The target is a DUF86 domain-containing protein from Actinomycetes, possibly a single domain of it: MRRDPRTYLWDALRAVELLAEFSSGKTFADYEADAMLRSAVERQFEIVGEALNNLSKVSPYLAASMPDLPRVVASATS

Starting antibody Fv, numbered sequentially along each chain: VH: QVQLQQSGPELVRPGVSVKISCKGSGYTLTYQISHWVKQSHAESLEWIGVIIHGIRYANYNQKFKDKATMTVDISSSTAYLELARLTSEDSAIYYCARPSDPLTDLGYWGQGTLVTVSS VL: DIVMTQTPKFLLVSAGDKVTITCKASQSIDEFLTWYQQKPGQSPKLLIYYASTRYAGVPDRFTGSGYGTDFTFTISTVQAEDLAVYFCQQLESLPLTFGGGTKVEIK

A model of the two together, with the target as the first chain:
Amino acid sequence: MRRDPRTYLWDALRAVELLAEFSSGKTFADYEADAMLRSAVERQFEIVGEALNNLSKVSPYLAASMPDLPRVVASATS
Amino acid sequence: QVQLQQSGPELVRPGVSVKISCKGSGYTLTYQISHWVKQSHAESLEWIGVIIHGIRYANYNQKFKDKATMTVDISSSTAYLELARLTSEDSAIYYCARPSDPLTDLGYWGQGTLVTVSS
Amino acid sequence: DIVMTQTPKFLLVSAGDKVTITCKASQSIDEFLTWYQQKPGQSPKLLIYYASTRYAGVPDRFTGSGYGTDFTFTISTVQAEDLAVYFCQQLESLPLTFGGGTKVEIK
């Protein structure tokens, strides 16, 4: 089954929105103490990474235009 | 059918700022991506930057990062380009463009906004 | 920044002639090259993306080819309405960059 290239962008954007929501008002200590929060955040990171990797195969500039997304999300959770 | 309608021409004095709008129709607002392009003359196109509407992430050509500010109003599917401290070198036609299907091209272009900076 | 060197800058041709325009990238951009047509007083129009794929509604006389650094755009039998400036653009890496344009005039 061939996926519409736009789904990669959609998956990445949705995952980033969820990461921002999950990380709102949280510290690294909160992340370490809450296994449910940790699991949810880690899953969304996997989705973002997969989506950006797939996006880069059809639109390298667009995938590269979001280099701060992984760093922003990583700093909010690490 | 995607259509991009830009605001009208601007005639301004040096030193002021202008804000150009680009309203899109026919797209779901969350996933729109806007590019801005400067045309100084018939054979000179320069990419200013791209803004991703859903997360308001912007990436600027370094040449324009102190001149241009891109913003969006997601609810109205409108992208904005603000140009600061205008000089005669900023006189140009400014286009907005958005990717068509597939996402790797600039298939939709606004009609352009002429900015004239006169002393 | 990836420099796109577009040649020639100007062509004066007769209707029915073949037009060939070349873009060379300063480093590989794989197939991520797009060709635009800009008629006088109009916005750019997308003709070809992914180096060789015609956009919807673009006539068969417009073709593109290339991979890596060397790209060619061809109008097989130029028509009067093809009077325009043609641009290539690389979309592999930021900042996106355009070629310098080729003005095509029909005598």

All structures and effects described here come from computational prediction, with no laboratory measurement behind them.

## Step 1: VH 31

VH Y31→D replaces a CDR-H1 ring that packs against target W10 and L13. Predicted binding is unchanged, and the starting design remains the incumbent. D31 makes no stable contact and VH I52 loses target L13, but VH L29 reaches target R6, which may compensate.

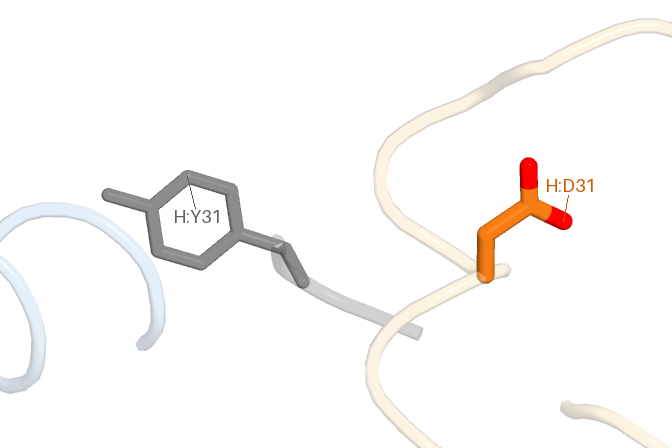
VH Y31→D, with no target residue near enough to draw; close-ups show old side chains in gray, new ones in orange and target residues in blue. Dashes in these pictures mark polar contacts in a single prediction; a bond that most other predictions lack is treated as absent in the text.

## Step 2: VL 91

In CDR-L3, VL L91→G removes a side chain that rests on target Y61. Computed binding goes down sharply, and the substitution is dropped. No reliable pose emerges, plausibly because glycine leaves the tyrosine ring without its hydrophobic support.

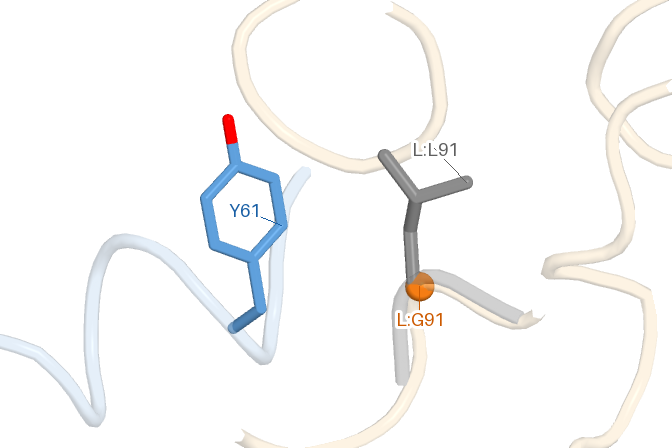
VL L91→G beside target Y61, overlaid on the earlier pose.

## Step 3: VH 101

VH D101→Y alters a CDR-H3 residue that forms a salt bridge with target R6. Predicted affinity holds level, so the incumbent stays. Y101 lies against target D4, VH L103 loses target R6, and VL Y50 gains target R2. The salt bridge appears replaceable.

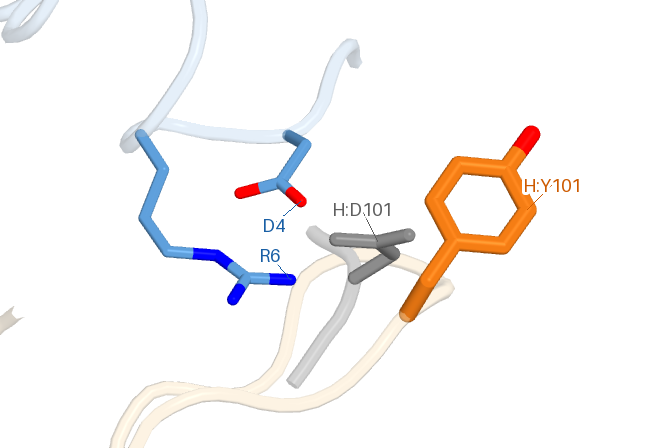
VH D101→Y with target D4 and R6.

## Step 4: VH 101

VH D101→W exchanges the same salt bridge to target R6 for an indole. Predicted binding is improved, and this variant becomes the incumbent. W101 packs against target P5 and R6, while VL E31 forms a salt bridge with target R2 and VL Y50 also meets that arginine. The broad ring probably suits the proline and the arginine's aliphatic stem, although the VL contacts may contribute.

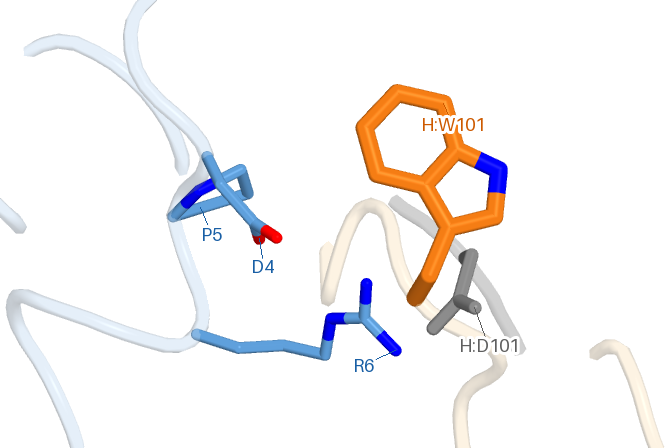
VH D101→W with target D4, P5 and R6.

## Step 5: VL 91

VL L91→E puts a carboxylate where leucine contacts target Y61. It is predicted to destabilize the complex severely and is discarded. The binder cannot be placed with confidence. Together with the glycine result, this suggests that the position needs nonpolar bulk against the ring.

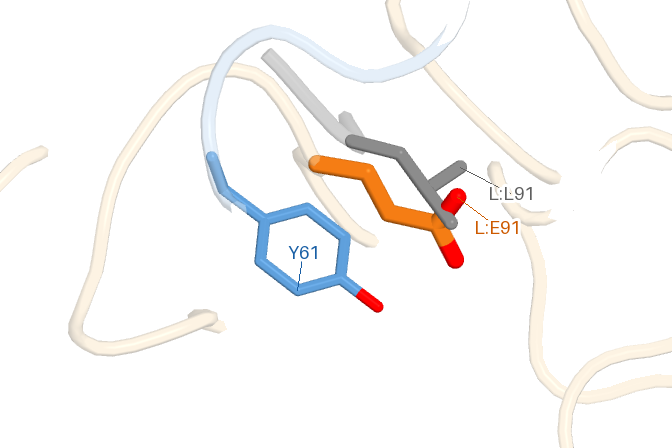
VL L91→E next to target Y61.

## Step 6: CDR-H2, CDR-L1 and CDR-L2

This step combines VH I55→P, VH Y57→H, VL F32→Y and VL Y50→R. In the incumbent, VH I55 touches target L13 and V16, and VH Y57 covers target S65, M66 and P67. VL F32 contacts target V58 and P60, while VL Y50 meets target R2 and hydrogen-bonds to the target V58 backbone.

Predicted affinity is far lower, and the set is rejected. No dependable pose remains. Proline could distort CDR-H2, and arginine could repel target R2, but neither effect is isolated.

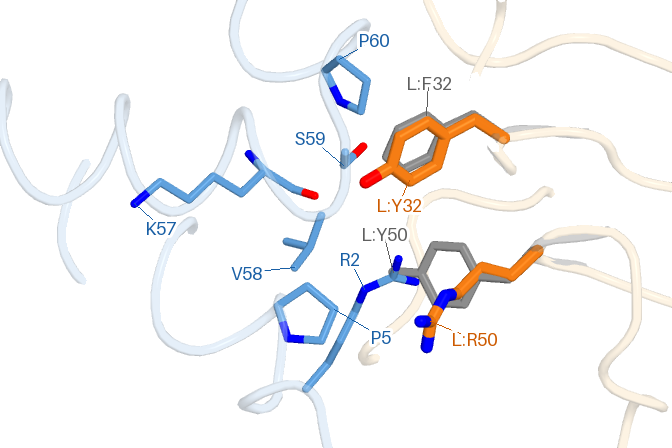
VL F32→Y and Y50→R on the earlier pose, with target R2, P5 and K57 through P60.

## Step 7: VH 31 and 57, VL 31 and 93

VH Y31→H and Y57→F accompany VL E31→R and S93→N. VH Y31 contacts target W10, L13 and E17, hydrogen-bonding to the last, and VH Y57 spans target S65 through P67. VL E31 pairs with target R2, and VL S93 grazes target Y61.

Predicted binding is greatly reduced, leaving the incumbent in place. The pose becomes uncertain. Charge reversal opposite target R2 is a possible cause, though any of the substitutions could contribute.

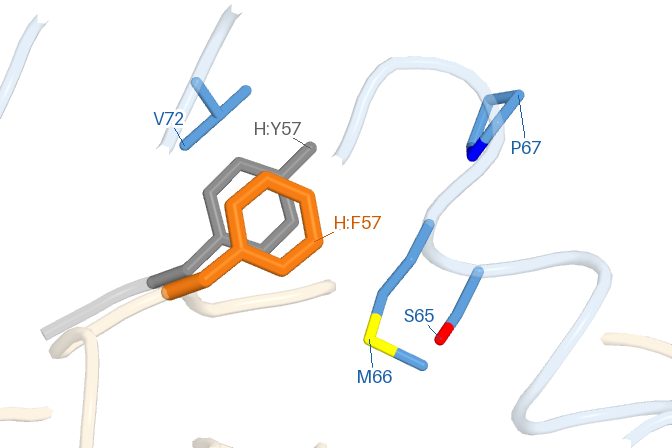
VH Y57→F with target S65, M66, P67 and V72.

## Step 8: VL 32

VL F32→W enlarges the CDR-L1 ring that sits against target V58 and P60. Computed binding goes down steeply, and phenylalanine is retained. With no trustworthy pose to inspect, the cause is uncertain, but the site may be too tight for an indole.

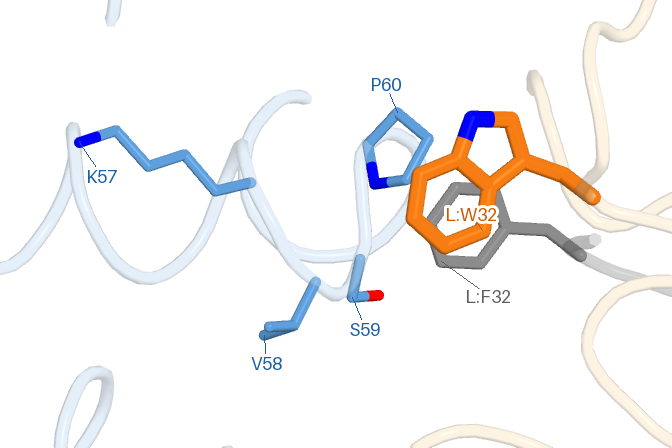
VL F32→W beside target K57, V58, S59 and P60.

## Step 9: VH 57

VH Y57→H, now made alone, shrinks the ring covering target S65, M66 and P67. The substitution is predicted to stabilize the complex and joins the incumbent. H57 keeps the target P67 contact, VH I55 also reaches that proline, and VH N59 hydrogen-bonds to the target S65 backbone. A smaller ring may let its neighbors settle closer. Histidine alone is therefore unlikely to explain the loss in step 6.

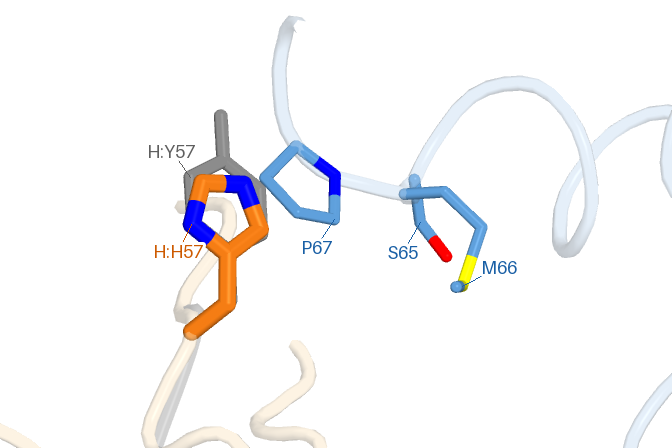
VH Y57→H with target S65, M66 and P67.

## Step 10: CDR-H3

VH S100→G, W101→D, P102→G and L103→T rewrite the middle of the loop. VH S100 has no consistent contact, W101 lies on target P5 and R6, and P102 brushes target P5 and V58. VH L103 packs against target P5, R6, L9 and L62, and its backbone hydrogen-bonds to target S59.

Predicted affinity is higher, and the whole set is carried forward. The G100 backbone hydrogen-bonds to target R6, while VH 101 through 103 only skim the surface. VH P99 gains target R6, VH T104 gains target P5, and VH Y31 gains target R14. A smaller, more flexible loop may seat its flanking residues better, although no single substitution can be credited.

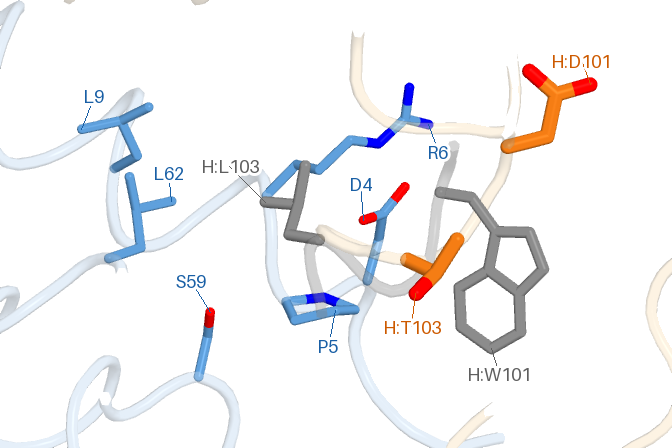
VH L103→T and W101→D with target D4, P5, R6, L9, S59 and L62.

## Step 11: CDR-H1 and CDR-H3

The substitutions are VH L29→Q, I33→V, P99→Q and G102→A. The old residues respectively contact target W10, L62, R6 and, lightly, D4 through R6. Computed binding is essentially the same, and none is adopted. Each replacement keeps its predecessor's partners, which probably explains the tolerance. Elsewhere, VH I55 gains target M66 and VH T104 loses its packing against target Y61.

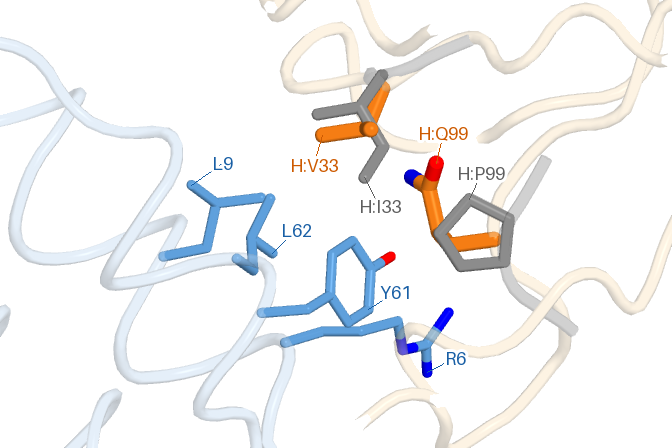
VH I33→V and P99→Q with target R6, L9, Y61 and L62.

## Step 12: VH 104

VH T104→I changes a residue nestled among target P5, R6, S59, Y61 and L62. It hydrogen-bonds to target S59 and, through its backbone, to target Y61. Predicted binding is reduced, so threonine stays. Isoleucine touches the same residues but loses both hydrogen bonds, and VH Y31 no longer packs against target E17. The site seems to need a small polar group in addition to packing.

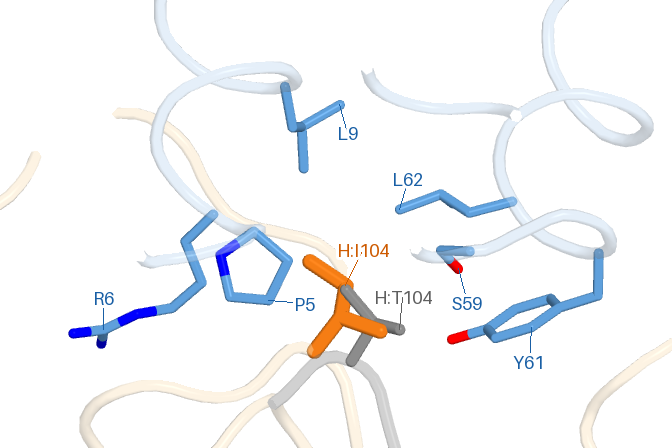
VH T104→I among target P5, R6, L9, S59, Y61 and L62.

## Step 13: VL 92

VL E92→Q neutralizes a CDR-L3 residue whose backbone hydrogen-bonds to that of target Y61. Predicted affinity does not move, and the incumbent stands. Q92 contacts target P60 in place of that bond, suggesting that the charge matters little.

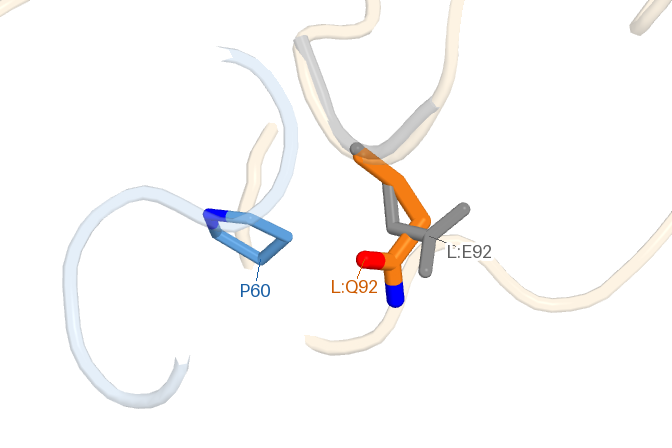
VL E92→Q beside target P60.

## Step 14: VH 29, 55 and 103, VL 96

VH L29→V, I55→R and T103→E are paired with VL L96→I. VH L29 touches target W10, VH I55 lies against target L13, P67 and V72, and VH T103 grazes target D4 through R6. VL L96 contacts target Y61.

The combination is predicted to destabilize the complex strongly and is set aside. It yields no credible pose. Arginine in the hydrophobic patch around VH 55 is a likely, but unisolated, cause.

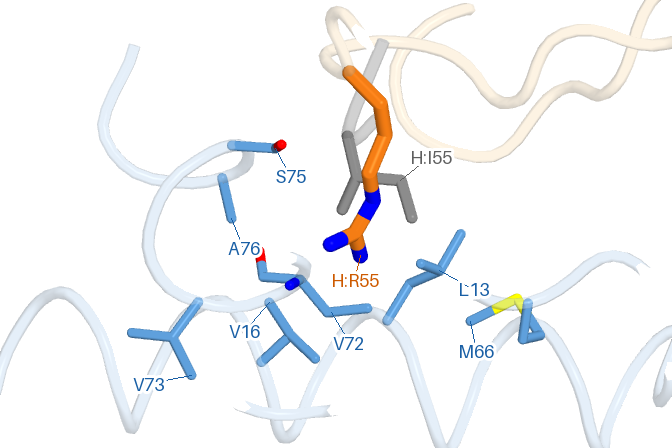
VH I55→R on the earlier pose, with target residues including L13, V16, M66 and V72.

## Step 15: VL 92

VL E92→W places a large ring at the position that bonds, backbone to backbone, with target Y61. Predicted binding is unchanged, and glutamate is kept. Like glutamine, tryptophan meets target P60 instead, so there appears to be spare room here.

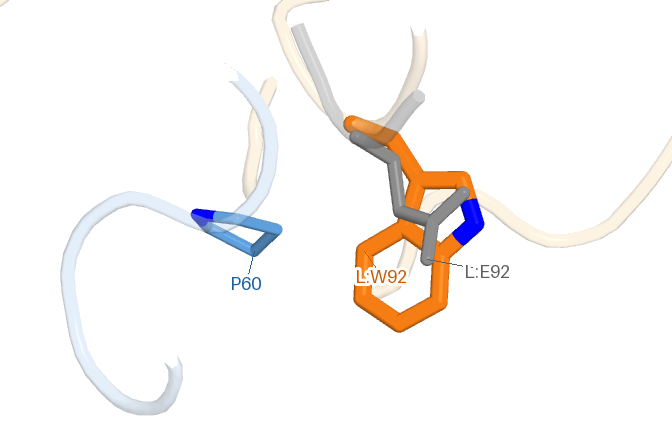
VL E92→W beside target P60.

## Step 16: VL 94

VL L94→M replaces a leucine touching target Y61, A64 and S65. Computed binding stays level, as does the incumbent. Methionine retains target A64 and S65 but loses Y61. New contacts from VH I52 to target S65 and from VH I55 to target M66 may offset this.

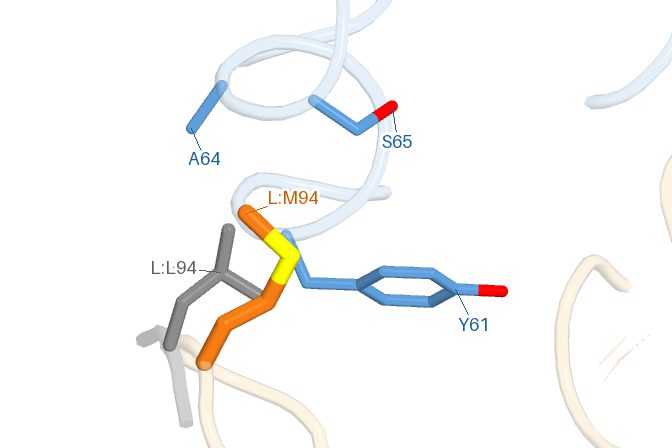
VL L94→M with target Y61, A64 and S65.

## Step 17: VL 92

VL E92→I introduces a branched hydrophobe at the backbone contact with target Y61. Predicted affinity is about the same, and the substitution is not retained. Isoleucine also trades the hydrogen bond for contact with target P60, so side-chain identity seems unimportant here.

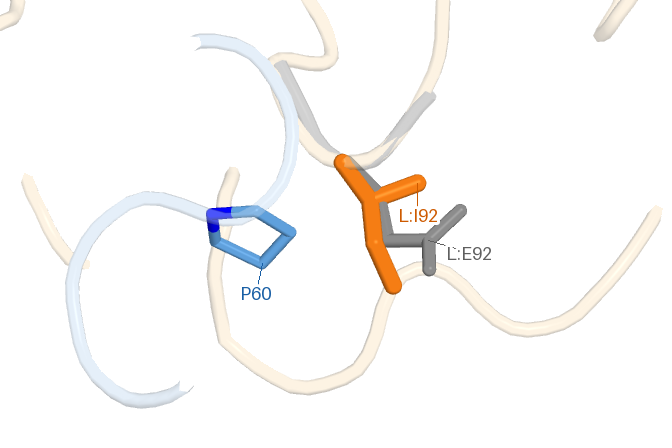
VL E92→I beside target P60.

## Step 18: VH 35 and 102, VL 50 and 94

VH H35→D and G102→H are combined with VL Y50→W and L94→Y. VH H35 both packs against and hydrogen-bonds to target Y61, and VH G102 skims target D4 through R6. VL Y50 engages target R2 and the V58 backbone, while VL L94 touches target Y61, A64 and S65.

Computed binding goes down, and the incumbent is kept. VH H102 reaches target D4, VL W50 trades target R2 for P5, and VL Y94 adds hydrogen bonds to the target Y61 and S65 backbones. However, VH D35 keeps only its hydrogen bond to target Y61, and VH T104 loses that residue entirely. Disturbed packing around this tyrosine may outweigh the gains, though the substitutions cannot be separated.

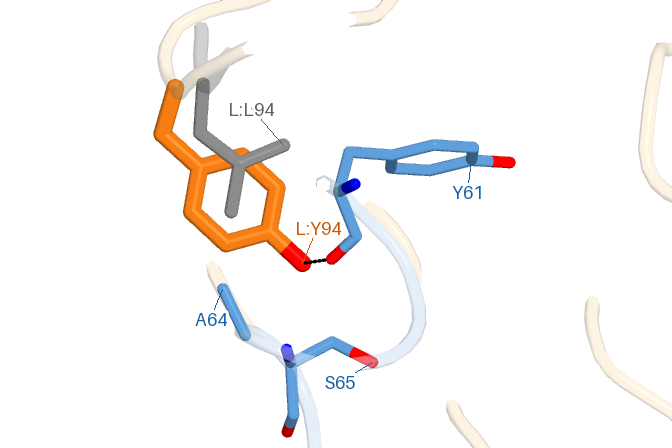
VL L94→Y with target Y61, A64 and S65.

## Final design and target preferences

The best design is the step 10 variant: VH: QVQLQQSGPELVRPGVSVKISCKGSGYTLTYQISHWVKQSHAESLEWIGVIIHGIRHANYNQKFKDKATMTVDISSSTAYLELARLTSEDSAIYYCARPGDGTTDLGYWGQGTLVTVSS VL: DIVMTQTPKFLLVSAGDKVTITCKASQSIDEFLTWYQQKPGQSPKLLIYYASTRYAGVPDRFTGSGYGTDFTFTISTVQAEDLAVYFCQQLESLPLTFGGGTKVEIK

It differs from the start by VH Y57→H, S100→G, P102→G and L103→T, with VH 101 back to aspartate. Its predicted affinity is much higher than that of the starting design, and the modelled interface is moderately confident.

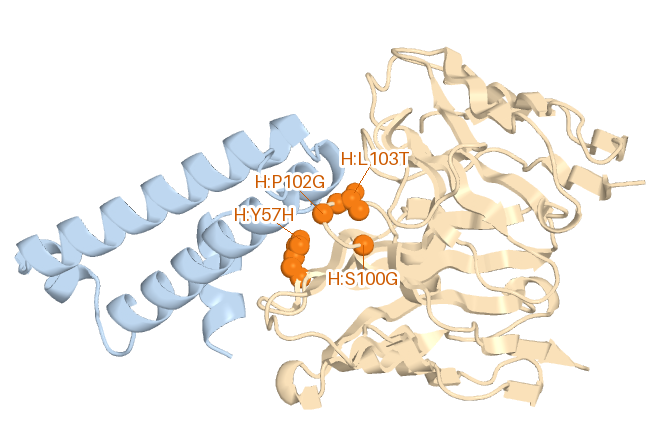
The final complex, with the target in pale blue, the binder in pale orange and the changed side chains as orange spheres.

The predictions favor a close enclosure of target Y61, formed by VL L91, L94 and L96 with VH H35 and T104. Leucine at VL 91 is preferred over glycine or glutamate, and threonine at VH 104 over isoleucine, probably for its hydrogen bond to target S59. Target V58 and P60 suit phenylalanine at VL 32, and histidine at VH 57 outperforms tyrosine beside target P67.

Near target P5 and R6, tryptophan at VH 101 helps the original loop, but a glycine-rich CDR-H3 offering a backbone hydrogen bond fares better still. VH I52 and I55 cover the nonpolar surface around target L13, M66 and P67, although the need for hydrophobic residues there is only inferred. VL 92 tolerates varied side chains without predicted gain.

The changes to avoid are lost bulk or added charge at VL 91, tryptophan at VL 32, and isoleucine at VH 104. With less certainty, the predictions also disfavor proline or arginine at VH 55 and positive charge facing target R2.